The starting design was a 119-residue nanobody set against a mostly helical face of a putative quinol monooxygenase from Acidocella sp. Every statement here about binding rests on computed structures and scores, with nothing measured at the bench.

Target sequence: MAQSEQIHVFAILIAQPGKEQILRDALLAMIEPTKKEPGCISYMIHQDQKNPAAFYFFEIYKDQAATDFHMGSPYLAALVDEVGPILTAPPVIAQTKLIGGS

Starting nanobody: QVQLVESGGGLVQAGGSLRLSCAASGSIASINVMGWYRQAPGKQRELVAAINIHGVTYYADSVKGRFTISRDNAKNTVYLQMNSLKPGDTAVYYCNLKNLYGWGADDYWGQGTQVTVSS

Residues are numbered sequentially along each chain, without an antibody numbering scheme. The nanobody's Val33, Asn52, Val56 and Tyr58 gathered around the target's Pro74, with Tyr58 also lying against Tyr75 and Ala78, and Asn52 hydrogen bonding to the backbone of Gly72. Nearby, the binder's Ile31 met the target's Asp68, while His54 and Val56 rested on Phe69.

The target's Asp81 made a hydrogen bond with framework Tyr37 and a salt bridge with Lys98 of CDR3. Framework Leu47 touched the target's Ala78, and CDR3 placed Lys98 against Ala77, Leu100 against Gly72 and Trp103 against Ile93, a strand residue. Each variant was made from the best design so far, the incumbent, and compared with it.

Y58F, in CDR2, left predicted binding about the same. Phenylalanine covered the target's Pro74, Tyr75 and Ala78 just as tyrosine had, which suggests that the hydroxyl contributed little. The starting design remained the incumbent.

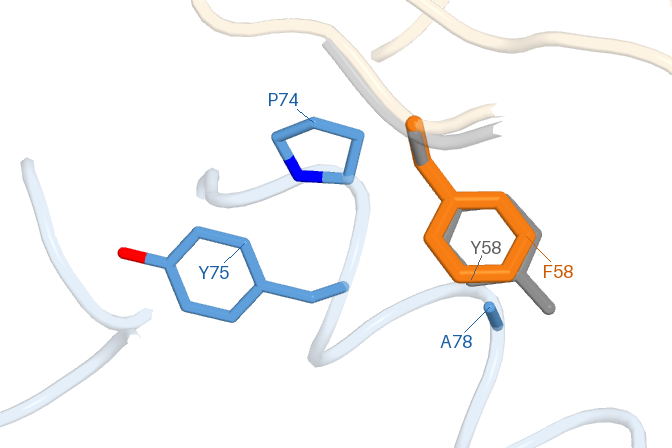
Y58F beside the target's Pro74, Tyr75 and Ala78, with the old side chain in gray, the new one in orange and target residues in blue. Only one of the repeated predictions is pictured each time, with dashes for its possible hydrogen bonds; the text follows the consensus of the predictions, so the two can differ.

Y58E was predicted to bind more weakly. The ring that had lain over the target's Pro74, Tyr75 and Ala78 became a carboxylate, and the complex could no longer be placed reliably. A charge is costly to bury against such a nonpolar patch, which may be why. Tyr58 stayed.

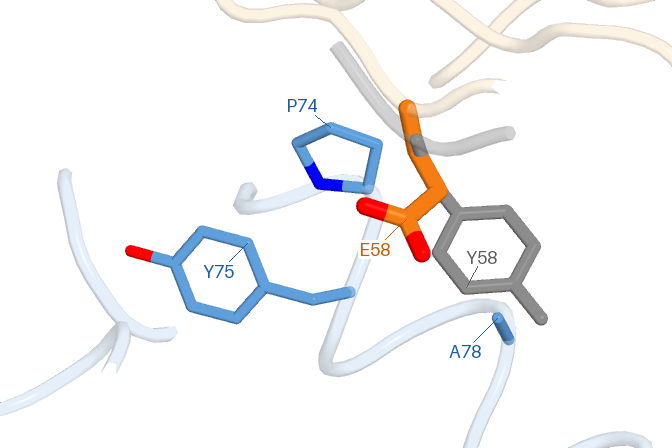
Y58E with the target's Pro74, Tyr75 and Ala78.

V56F was predicted to destabilize the complex greatly and was dropped. The binder's valine had nestled among the target's Phe69, Pro74 and Tyr75, whereas the phenylalanine variant had no trustworthy pose. Both side chains are hydrophobic, so the likelier problem was a ring too large for the space.

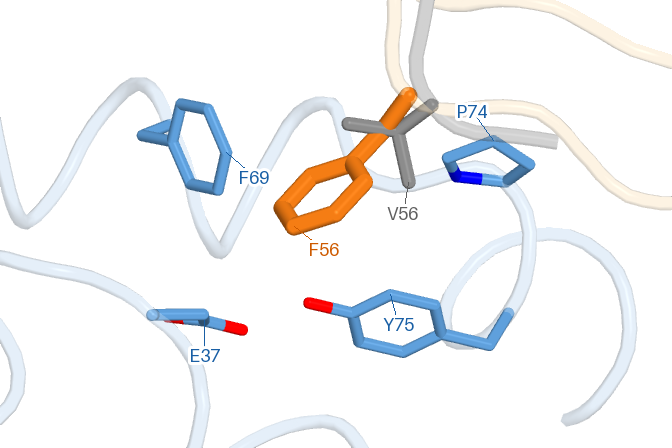
V56F with the target's Glu37, Phe69, Pro74 and Tyr75.

I31V/A50S/N52Q was far inferior by the score and was discarded. In the incumbent, Ile31 met the target's Asp68, Ala50 grazed Pro74, and Asn52 lay against Pro74 while bonding to the Gly72 backbone. The variant's placement was too uncertain to yield new contacts. A longer amide at position 52 may have crowded the site, but the mutations could not be judged separately.

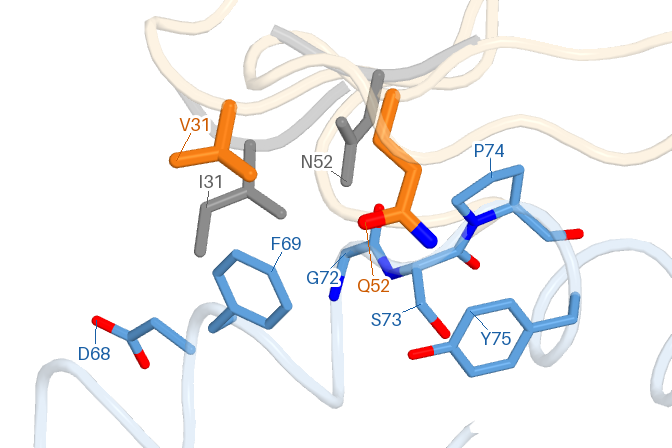
N52Q and I31V, with the variant laid onto the earlier design's pose, near the target's Asp68, Phe69 and Gly72 through Tyr75.

Y58P was expected to be a much weaker binder, and it too was set aside. No dependable pose replaced the one in which tyrosine covered the target's Pro74, Tyr75 and Ala78. Proline has little reach and lacks a backbone amide hydrogen, so it may have both uncovered the patch and distorted the binder's strand.

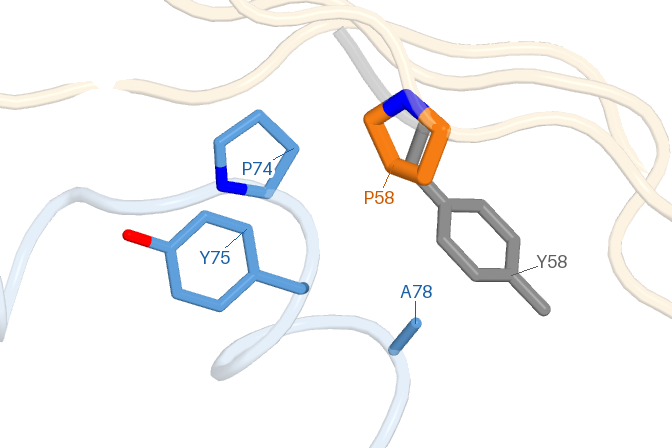
Y58P with the target's Pro74, Tyr75 and Ala78.

D107N, in CDR3, was a better predicted binder and became the incumbent. Neither aspartate nor asparagine made a lasting contact with the target, although the binder's Trp103 gained one with Val83. Removing a negative charge might have let the loop settle differently or eased its approach to a face bearing Asp81, but the contacts did not establish a cause.

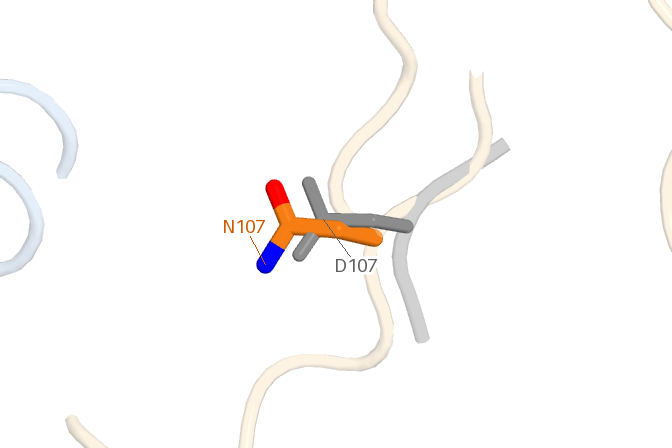
D107N, with no target residue close enough to be drawn.

T57G/G102S was predicted to bind more weakly than the Asn107 incumbent, which was retained. Position 57 only brushed the target's Pro74 before and after, while Ser102 gave up the glycine's light contacts with Met71, Leu76 and Val80. The binder's Leu100 took up those same residues, but Trp103 lost Ile93 and Val56 lost Tyr75. A rearranged CDR3 or a floppier CDR2 could have been responsible.

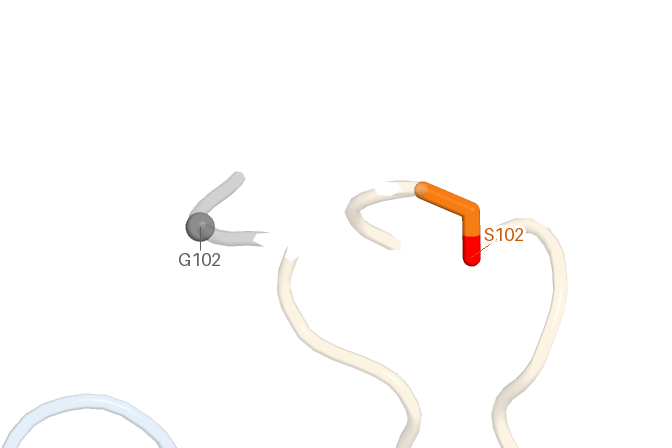
G102S, with the old binder laid onto the new pose and no target residue close enough to be drawn.

N32D/I51V was a far poorer predicted binder and was not kept. Asn32 in CDR1 had no persistent target contact and Ile51 in CDR2 only skimmed Pro74, yet the variant could not be positioned with confidence. The contacts did not explain so large a loss. Added negative charge or weaker internal support for the loops were both possible.

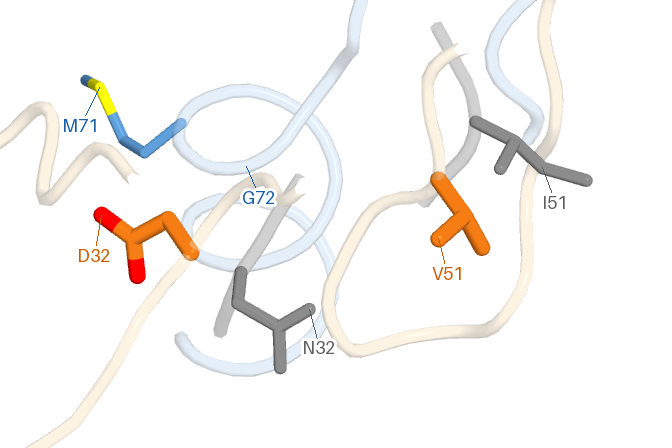
N32D and I51V near the target's Met71 and Gly72.

V33S/G102T was inferior by the score, leaving the incumbent in place. The binder's Val33 had pressed against the target's Pro74, whereas serine only grazed Gly72 and Ala77. Asn52 also lost Pro74, and Val56 and Tyr58 lost Tyr75. Thr102, like the earlier serine, drew away from Met71, Leu76 and Val80, while Leu100 gained Met71 and Leu76 and Trp103 gained Leu79. Those gains apparently did not offset the looser grip around Pro74, though neither mutation was tested alone.

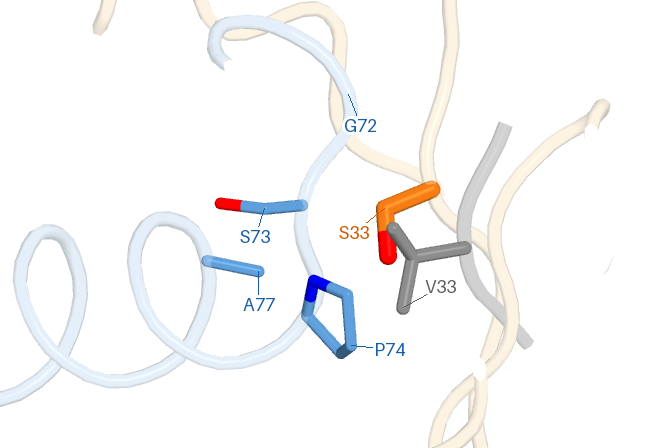
V33S with the target's Gly72, Ser73, Pro74 and Ala77.

V33W was predicted to bind far more weakly and was rejected. Valine had fitted against the target's Pro74, but with tryptophan no credible complex emerged. Together with the serine variant, this suggested room for a compact nonpolar side chain and not much more.

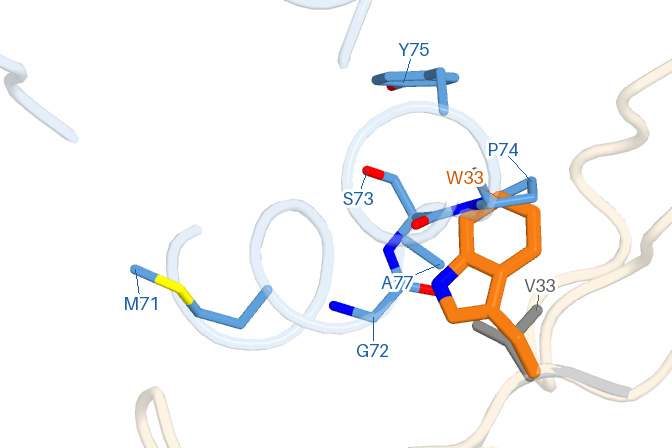
V33W, with the variant laid onto the earlier design's pose, near the target's Met71 through Tyr75 and Ala77.

Y58W/K98R/W103I was predicted to destabilize the complex severely and was not carried forward. The nanobody adopted a different pose. Trp58 left the Pro74 patch for the target's Gly84, Leu87, Ala89 and Pro90, hydrogen bonding to the Gly84 backbone. Arg98 merely brushed Pro90 and Pro91, and the salt bridge to Asp81 was gone. In the incumbent, Trp103 had lain among the target's Leu13, Val80, Val83, Leu87, Pro91 and Ile93, whereas isoleucine met only Met71. Losing that hydrophobic anchor was a plausible cause, but any of these mutations could have driven the move.

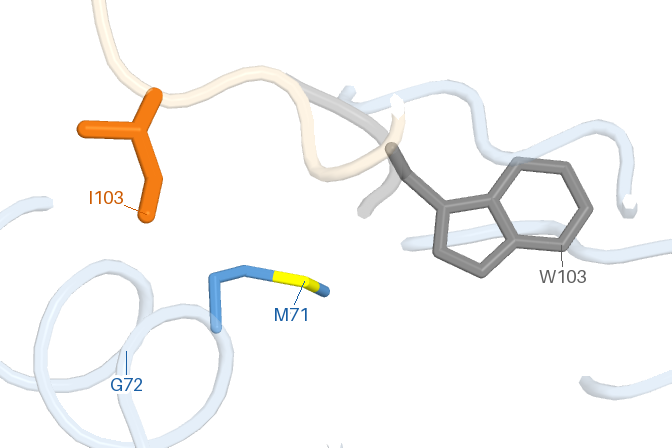
W103I, with the old binder laid onto the new pose, near the target's Met71 and Gly72.

N52S/Y58L/Y101R was predicted to bind more tightly and took over as the incumbent, with Asn107 retained. Ser52 gave up the hydrogen bond to the target's Gly72 and sat lightly against Gly72, Ser73 and Pro74. Leu58 kept Pro74 but not Tyr75 or Ala78, and framework Leu47 also lost Ala78. Position 101 stayed clear of the target as either residue. The thinner contacts did not account for the gain, although smaller side chains may have seated more comfortably around Pro74.

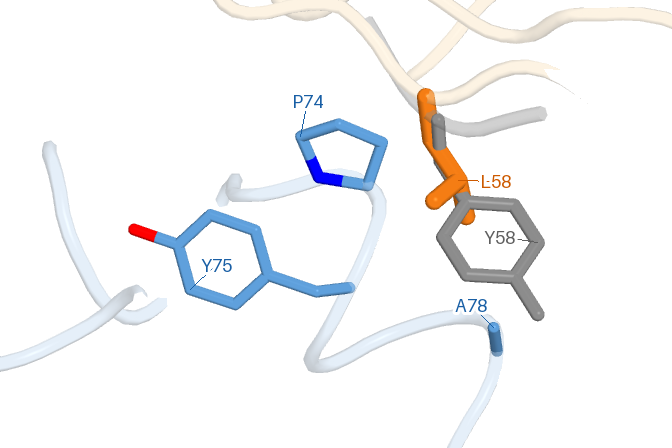
Y58L with the target's Pro74, Tyr75 and Ala78.

S30R/L58Y/G104V was about level by the score, so the incumbent stood. Arg30 in CDR1 formed a salt bridge with the target's Asp68 where serine had made no regular contact, and Val104 newly brushed Val80. The restored Tyr58 reached only Pro74, as leucine had. The binder's Val33 and Leu100 gained Ala77 and Trp103 gained Leu27, while Val56 lost Tyr75. The added contacts brought no net benefit, perhaps because the mutations offset one another.

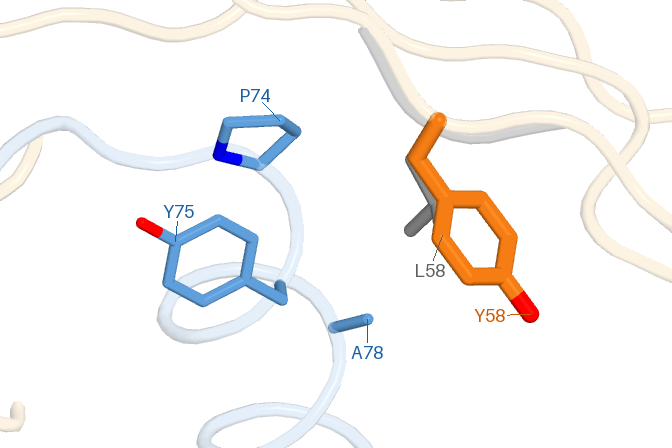
L58Y with the target's Pro74, Tyr75 and Ala78.

L58K was expected to be a weaker binder, and Leu58 was kept. Lysine touched more of the target, adding Tyr75 and Ala78 to Pro74, but it brought a charge to a nonpolar patch. Since glutamate had also fared poorly here, the site appeared to disfavor charge of either sign.

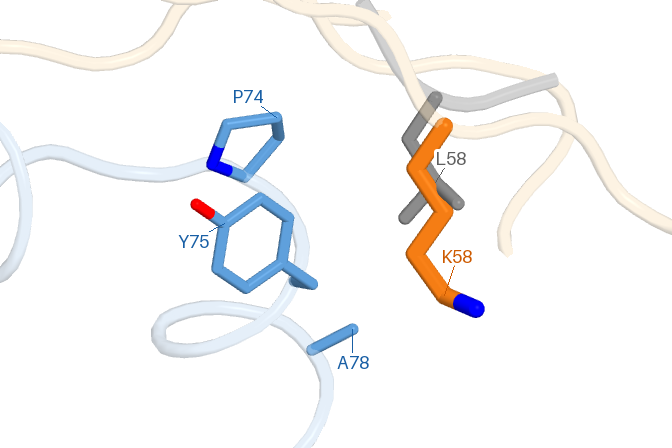
L58K with the target's Pro74, Tyr75 and Ala78.

S52N was a poorer predicted binder, so Ser52 stayed. Asparagine turned the serine's light touch into a hydrogen bond with the target's Gly72 backbone and firmer contact with Pro74, while the binder's Val56 lost Tyr75. This reversion isolated serine as the preferred residue in this background. The hydrogen bond may not have repaid the cost of fitting and desolvating a larger amide.

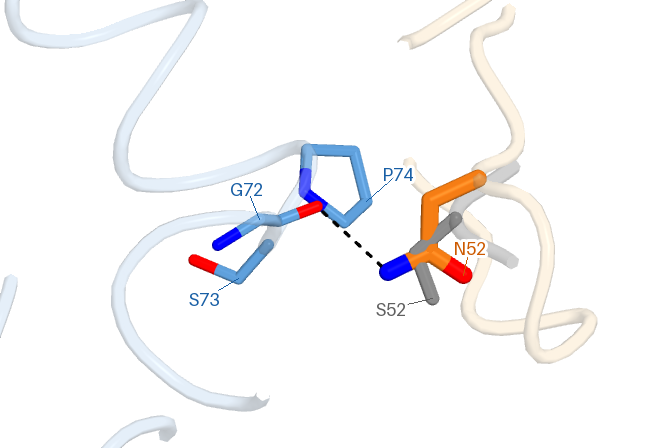
S52N with the target's Gly72, Ser73 and Pro74.

S30R/G104V was predicted to stabilize the complex and became the incumbent. Arg30 again paired with the target's Asp68 and Val104 lightly met Val80, where the old residues had made no consistent contact. The binder's Ile31 gained Met71, and Val33 and Leu100 gained Ala77. Val56 lost Tyr75 here too, so that contact seemed dispensable. The salt bridge was an appealing explanation, but the two mutations were never separated. This variant differed from S30R/L58Y/G104V only in keeping Leu58, which pointed to leucine over tyrosine in this setting.

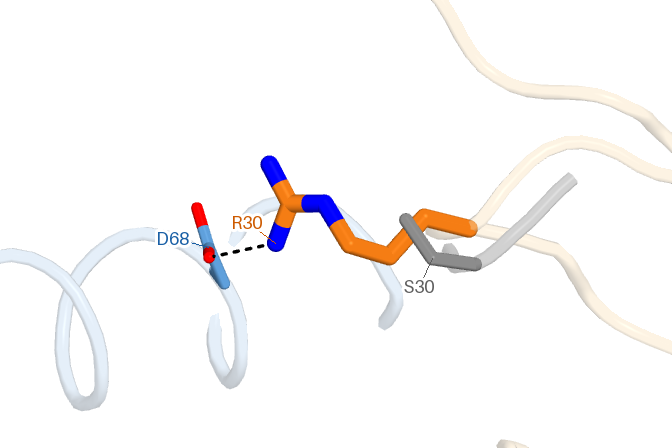
S30R with the target's Asp68.

That variant was the best design overall, carrying S30R/N52S/Y58L/Y101R/G104V/D107N relative to the start. It was predicted to bind far more tightly than the starting nanobody, with a confidently modelled interface.

Final nanobody: QVQLVESGGGLVQAGGSLRLSCAASGSIARINVMGWYRQAPGKQRELVAAISIHGVTLYADSVKGRFTISRDNAKNTVYLQMNSLKPGDTAVYYCNLKNLRGWVADNYWGQGTQVTVSS

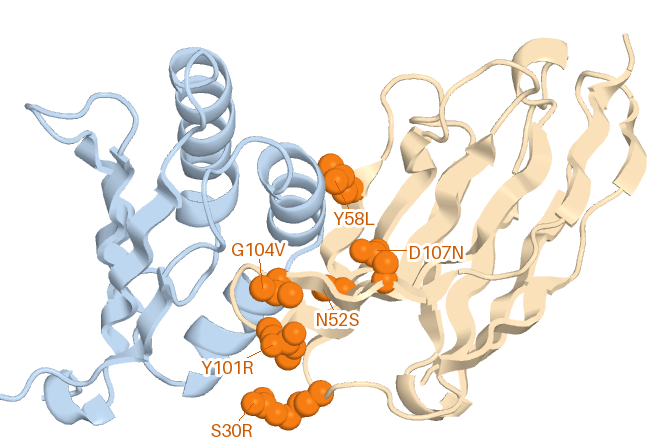
The whole final complex, with the target in pale blue, the binder in pale orange and side chains that differ from the start as orange spheres.

Taken together, the predictions favored a close, mostly nonpolar fit around the target's Pro74 and Phe69, supplied by the binder's Val33, Val56 and Leu58, with His54 alongside and a small serine at position 52. In CDR3, Leu100 lay against the target's Gly72 and Ala77, while Trp103 occupied a hydrophobic pocket formed by Leu13, Leu27, Phe57, Leu76, Leu79, Val80, Pro91 and Ile93. A large aromatic looked well suited there, though it was never replaced on its own. The target's aspartates took polar partners, with Arg30 at Asp68 and both Lys98 and Tyr37 at Asp81. Neutral asparagine was preferred to aspartate at binder position 107, while the individual contributions of Arg30, Arg101 and Val104 remained unresolved.

The predictions argued against large aromatics at binder positions 33 and 56, charge or proline at 58, and asparagine in place of Ser52. More tentatively, since they came with other mutations, they disfavored serine at 33 and any replacement tried for Gly102. Overall they favored compact side chains around the target's Pro74, hydrophobic bulk in its pocket and positive charge beside its aspartates.